# Side-chain swaps in a minibinder against an Asgard Roadblock/LAMTOR2 protein

The target is a Roadblock/LAMTOR2 domain-containing protein from the Asgard group.

Target sequence: MRLERKIAYALAKELKDITQEAKLEALAILTATGDRVAFYAGDKTANSTELSAIGAALVAAARLALERLSYAPINDVMVRGKNGFLILKSIGDFHLVGGTSDIEEFKNAIAVLSNHAPTIADILSYVQIDEDELHM

Starting binder sequence: DEETEKALEALIKAIKELLEEFKKKPSPEINAILEEYFEEAFKLAQEEETIELLLSLYIEVLEASGEHFEFN

Modelled complex:
């Protein structure tokens, strides 16, 4: 509990930094099964449930496709429309998913997510330490 | 230990006062000070109740800026 709450603060700061640097509208962290761990948006009217559901569906479809072609494991998923994009990046057993309507930011967003992935991985590693403590 | 508890109490009090001013008139200067205080307060906090309070206050800072954060 205590470590998880301090991890929440670290995640909030990191997700905010990533979102602002990548100029994303929102950013979520999902488990391997698509459950939402954390969500940040620069506009409090953003729909966290919808982004999480979309991210879960993308992970499932991409994982299946890559496995069937022997290209597993999943690394990232990129969905580019004419009026926006979504990027999903796998970080260990978690997935970071975000998007924006600003299509000009696509290359920058990829670079920002890649640069911050190690920091997210480090923060999330403390969750596993808490599970080991509870096992006792 | 006693000095740590006094420092943490002072930080929480300062955070609450700055948050009230931030809600009235958000500014980058107050936000920077709040971030410094939260950073230190989270380092000192050991009790679950205190950590929960700090997290709720931090979420209030984000909400005052029109931002949103969720953690499950």
């Amino acid at each position: 509990m205590r470590l998880e709450r301090k991890i929440a603060y670290a995640l909030a700061k990191e997700l905010k930094d990533i979102t602002q640097e990548a100029k994303l509208e929102a950013l979520a962290i999902l488990t391997a099964t698509g459950d939402r761990v954390a969500f940040y948006a620069g506009d409090k009217t953003a729909n966290s449930t919808e982004l999480s559901a979309i991210g879960a569906a993308l992970v499932a479809a991409a994982r299946l496709a890559l496995e069937r072609l022997s290209y597993a494991p999943i690394n990232d998923v990129m969905v580019r429309g004419k009026n926006g994009f979504l990027i999903l990046k796998s970080i260990g057993d978690f997935h970071l998913v975000g998007g924006t309507s600003d299509i000009e930011e696509f290359k920058n967003a990829i670079a920002v997510l890649s640069n911050h992935a190690p920091t997210i991985a480090d923060i999330l590693s403390y969750v596993q330490i808490d599970e080991d403590e509870l096992h006792m | 230990d006693e000095e740590t508890e006094k420092a943490l109490e002072a930080l929480i009090k300062a955070i609450k006062e700055l948050l009230e001013e931030f809600k009235k008139k958000p500014s980058p200067e107050i936000n920077a000070i709040l971030e410094e205080y939260f950073e230190e307060a989270f380092k000192l906090a050991q009790e679950e109740e205190t950590i929960e309070l700090l997290l709720s206050l931090y979420i209030e800072v984000l909400e005052a800026s029109g931002e949103h954060f969720e953690f499950n």

All structures and binding outcomes described here come from computation, and none has been measured.

1. What does L55A, in the binder's third helix, do to the starting design? It is predicted to impair binding. L55 rests against A8 in a target helix, whereas alanine touches the target's R5 instead. The shorter side chain probably leaves the space over A8 unfilled. The starting design remains the incumbent, the best design so far and the one on which the next mutant is built.

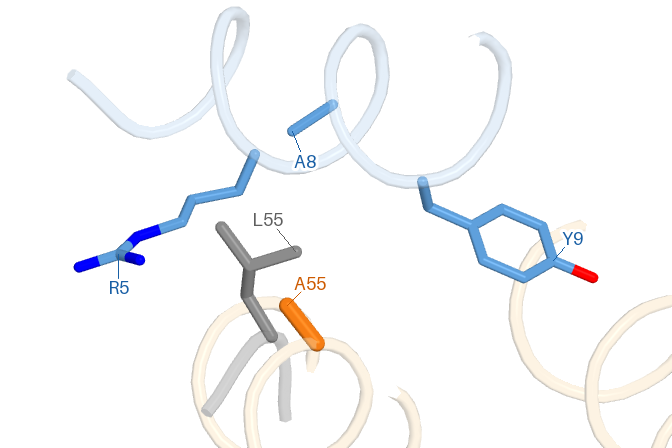
The L55A swap, with the old side chain in gray, the new one in orange and target residues R5, A8 and Y9 in blue. Dashes in these pictures mark polar contacts in a single prediction; the description keeps to bonds found in a majority of the models.

2. How does Y58D, one turn along the same helix, fare? Predicted affinity decreases sharply. Y58 lies against the target's Y9 and A12, but the aspartate mutant cannot be placed reliably, so its contacts are unknown. A short, charged side chain is plausibly a poor match for this largely nonpolar patch.

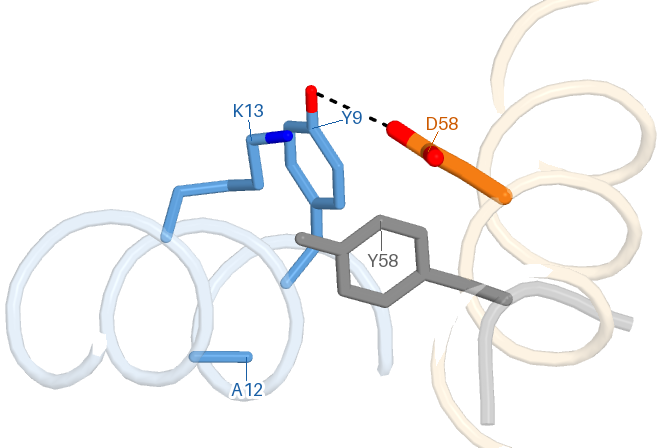
Y58D beside target residues Y9, A12 and K13.

3. What happens when A45W puts a large ring in the loop between the binder's second and third helices? Predicted affinity stays about the same. A45 makes a backbone hydrogen bond to the target's K6, while tryptophan leans on K6 and R2. One kind of contact seems to compensate for the other, and alanine stays.

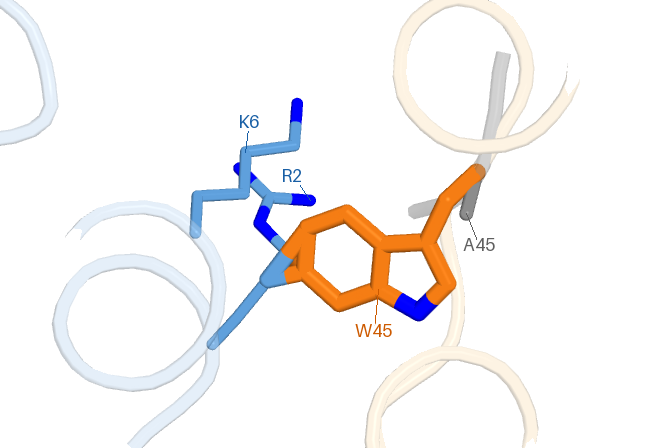
A45W with the target's R2 and K6.

4. Does H68N, in the binder's strand, make a difference? It is predicted to be harmless, though no improvement. Asparagine gives up histidine's contact with target F39 but still touches K44 and keeps the backbone hydrogen bond to A41. That main-chain pairing may matter more here than the ring does.

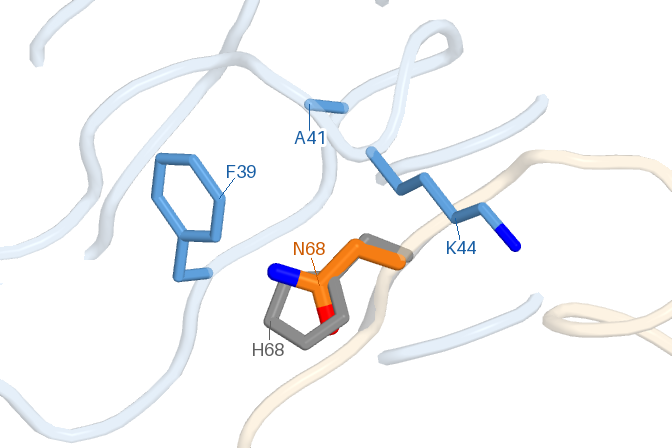
H68N near target residues F39, A41 and K44.

5. What about Y58M? This mutant performs on a par with the incumbent in silico and is not adopted. Methionine covers the same target residues as tyrosine, Y9 and A12. Taken with the aspartate result, this suggests that position 58 needs nonpolar bulk, which does not have to be aromatic.

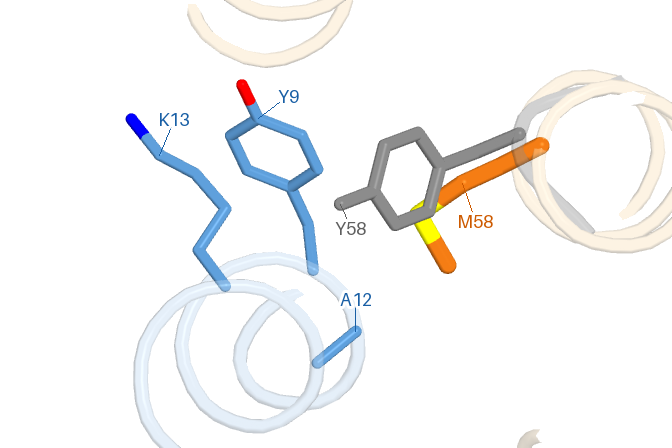
Y58M against the target's Y9, A12 and K13.

6. How does the binder's strand respond to F71E? Predicted binding is essentially unchanged. Phenylalanine's contacts with target E4, A8 and L11 give way to a salt bridge with R5, and binder E52 gains one with target R2. The new charge pairs may make up for the lost packing, but the incumbent stands.

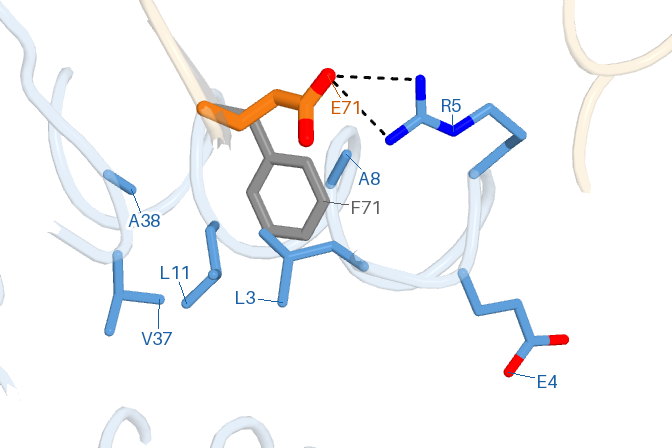
F71E among target residues including E4, R5, A8 and L11.

7. What comes of I51W in the binder's third helix? The mutant is expected to bind about as well as the incumbent. Tryptophan keeps isoleucine's contacts with target R5 and K6 and extends to R2 and L3, while binder A45 loses its backbone hydrogen bond to K6. The wider reach may be offset by the cost of accommodating the ring.

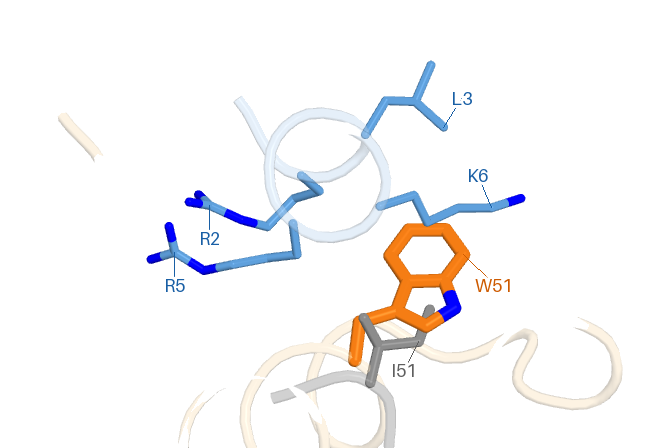
I51W alongside target residues R2, L3, R5 and K6.

8. And L62W, farther along that helix? It underperforms in silico. L62 only grazes the target's K16, whereas tryptophan presses on A12, K16 and Y40. Meanwhile binder G66 loses its backbone hydrogen bond with target K44, and binder E67 no longer lies against K16. The ring seems to make its contacts at the expense of the binder's neighboring loop.

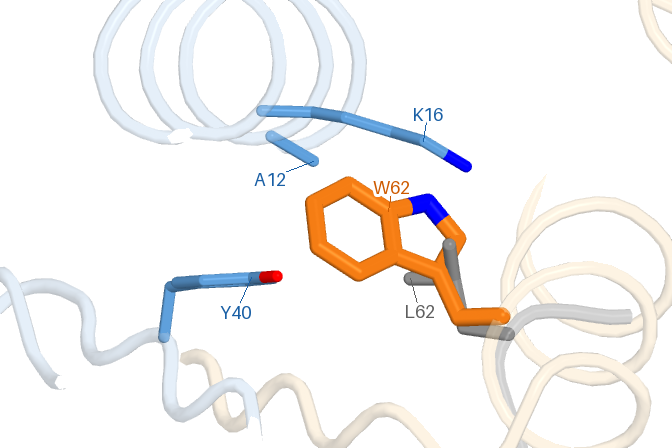
L62W with the target's A12, K16 and Y40.

9. What is the effect of F69Q in the binder's strand? The swap is predicted to be harmful. F69 sits among target A8, L11, A12 and Y40, where helix meets strand, and glutamine retains only A12 and Y40. Binder L55 and Y58 also lose touch with target A8 and A12, respectively. A polar amide is probably a poor filler for this hydrophobic groove.

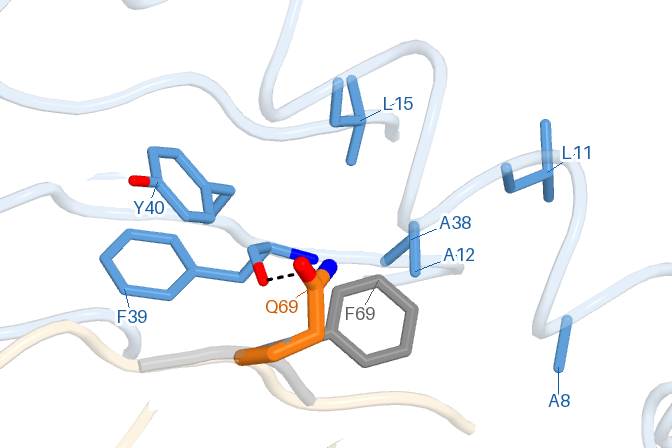
F69Q surrounded by target residues including A8, L11, A12 and Y40.

10. Does F42W, in the binder's second helix, change anything? Predicted affinity holds roughly steady. Tryptophan rests on the target's Y9, as phenylalanine does, and also reaches K6. The smaller ring apparently covers what matters, and F42 is retained.

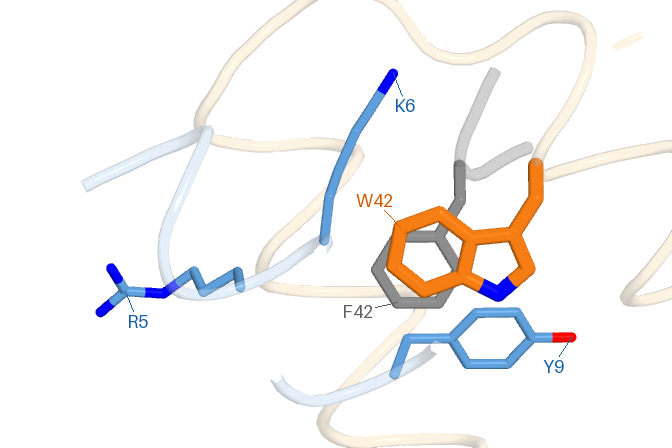
F42W next to target residues R5, K6 and Y9.

11. How does I51L, an exchange of isomers, compare with the incumbent? It is predicted to improve binding greatly and becomes the new incumbent. Leucine keeps the contacts with target R5 and K6 and adds R2. Binder Q46 gains a backbone hydrogen bond to R2, and binder E39 gains hydrogen bonding to target Y9. Tryptophan also reached R2 without benefit, so that contact alone is an unlikely explanation. Leucine suits a helix better than beta-branched isoleucine does, and its shape may let the surrounding residues settle more closely.

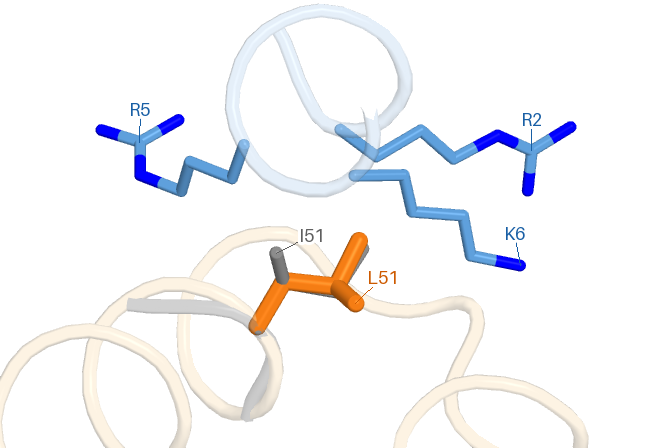
I51L with target residues R2, R5 and K6.

12. With L51 in place, what does E48L do near the start of the third helix? This mutant is expected to be a weaker binder. The incumbent's E48 forms a salt bridge with target R5, and leucine replaces it with packing against M1, R2 and R5. Nonpolar contact seems a poor substitute for a negative charge beside these arginines, so glutamate stays.

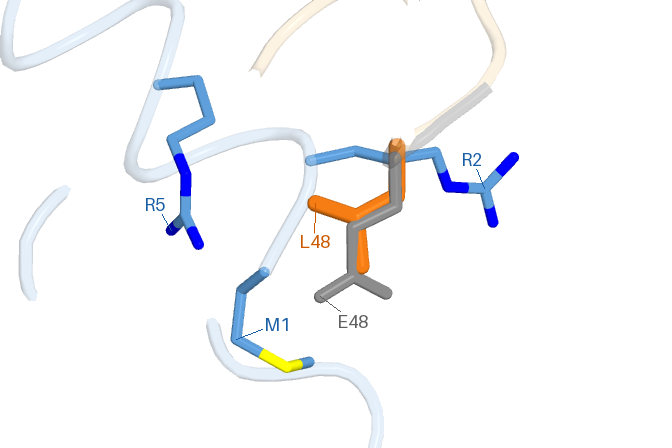
E48L beside the target's M1, R2 and R5.

13. What follows from H68K in the binder's strand? Predicted affinity increases, and the swap joins I51L in the incumbent. Lysine preserves the contacts with target F39 and K44 and the backbone pairing with A41, while adding a hydrogen bond to the backbone of A46. Elsewhere, binder E48 switches its salt bridge from target R5 to R2. Lysine's length may be the advantage, since neither histidine nor asparagine makes the bond to A46.

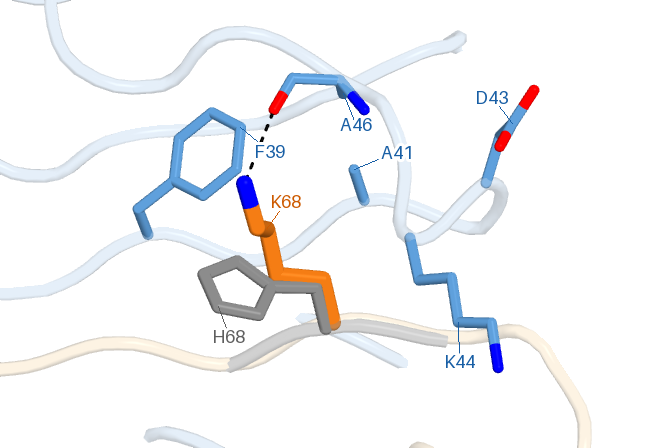
H68K with target residues F39, A41, D43, K44 and A46.

14. How does E67L, in the loop leading into that strand, turn out? It underperforms the incumbent by a wide margin in silico. E67 forms a salt bridge with target K16 and a hydrogen bond to Y40, whereas leucine simply lies against K16, T19 and Y40. Binder G66 loses its backbone bond with target K44, and binder K68 loses contact with target F39. The bulky nonpolar group may draw the loop out of position.

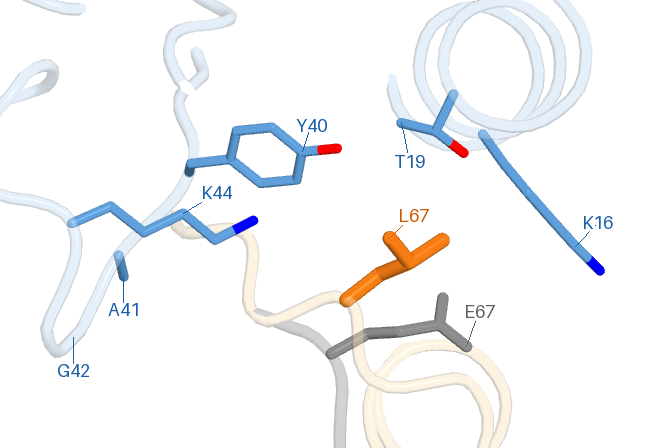
E67L near target residues including K16, T19, Y40 and K44.

15. What does E67A do at the same position? It is predicted to be harmless, with no gain to displace the incumbent. Alanine also lacks the salt bridge and hydrogen bond, but it stays against target Y40 and G42, and the bond between binder G66 and target K44 survives. Glutamate's polar contacts therefore look dispensable, and leucine's penalty more likely comes from disturbing the loop.

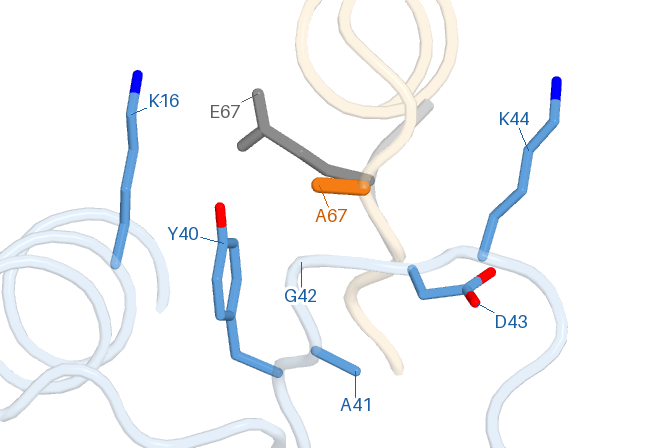
E67A near target residues including K16, Y40, G42 and K44.

16. What is the result of L62K in the third helix? It is predicted to impair binding severely. Where leucine only brushes the target's K16, lysine brings a second positive charge close to it. Binder L55, Y58 and F69 also lose contacts with target Y9, A12 and A8, respectively. Repulsion probably loosens the nearby packing, which suggests that even a marginal position can be sensitive to charge.

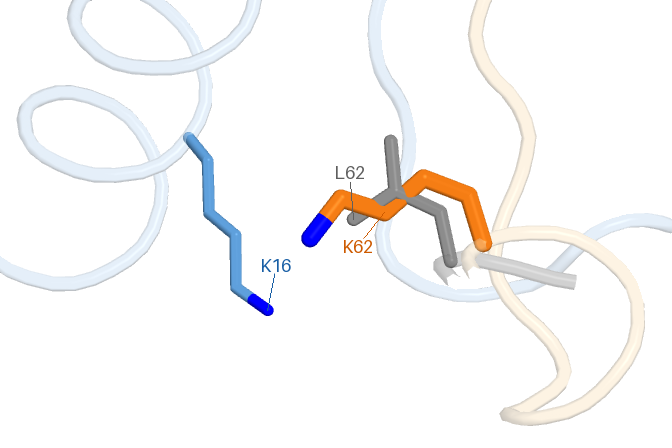
L62K and the target's K16.

17. How does F38I, in the binder's second helix, perform? It roughly matches the incumbent in silico and is not carried forward. Isoleucine meets the target's Y9 just as phenylalanine does, so an aliphatic side chain appears sufficient here.

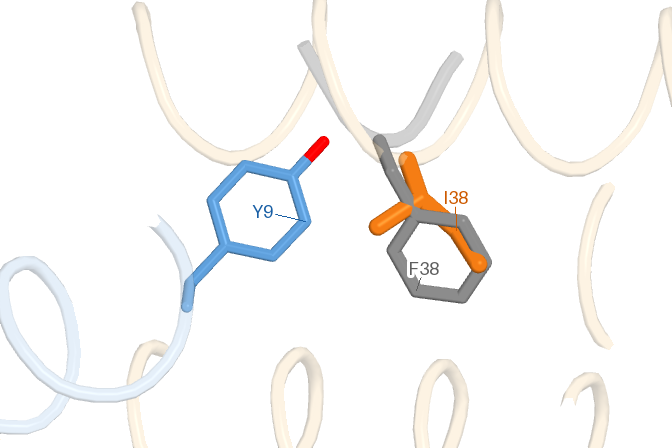
F38I and the target's Y9.

18. What does E35F do one turn earlier in that helix? Predicted affinity is about the same. Glutamate scarcely reaches the target's Y9, and phenylalanine makes only glancing contact with Y9 and K13. The position probably lies too far out for a ring to contribute, and E35 stays.

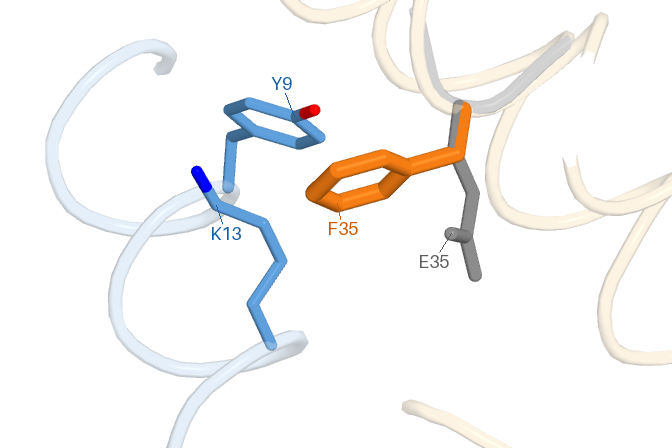
E35F with target residues Y9 and K13.

The best design overall carries I51L/H68K and is expected to be a much stronger binder than the starting design, with a confidently modelled interface.

Final binder sequence: DEETEKALEALIKAIKELLEEFKKKPSPEINAILEEYFEEAFKLAQEEETLELLLSLYIEVLEASGEKFEFN

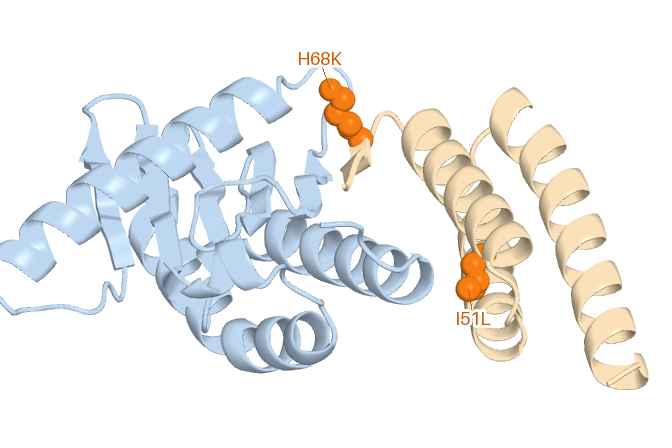
The whole final complex, with the target in pale blue, the binder in pale orange and the side chains changed by I51L/H68K as orange spheres.

The predictions favor a binder that covers the target's helix around A8, Y9 and A12 with sizeable nonpolar side chains. Binder L55, Y58 and F69 appear to carry this patch, although methionine also serves at 58. F38 and F42 flank it and tolerate the hydrophobic replacements tried. At binder position 51, against target R5 and K6, leucine is strongly preferred to isoleucine or tryptophan.

They also favor main-chain pairing between binder residues 66 to 72 and target V37, F39, A41 and K44. Lysine is the best residue tried at 68, where it reaches the backbone of target A46, and either glutamate or alanine suits 67. Acidic binder residues complement the target's basic surface, with glutamate preferred to leucine at 48, near target R2 and R5.

The swaps to avoid, by these predictions, are those that shrink binder L55 to alanine, put a charged or polar group such as aspartate at 58 or glutamine at 69, or place a positive charge at 62 beside target K16. Tryptophan at 62 and leucine at 67 are also disfavored: both make new contacts, but both cost the backbone bond between binder G66 and target K44.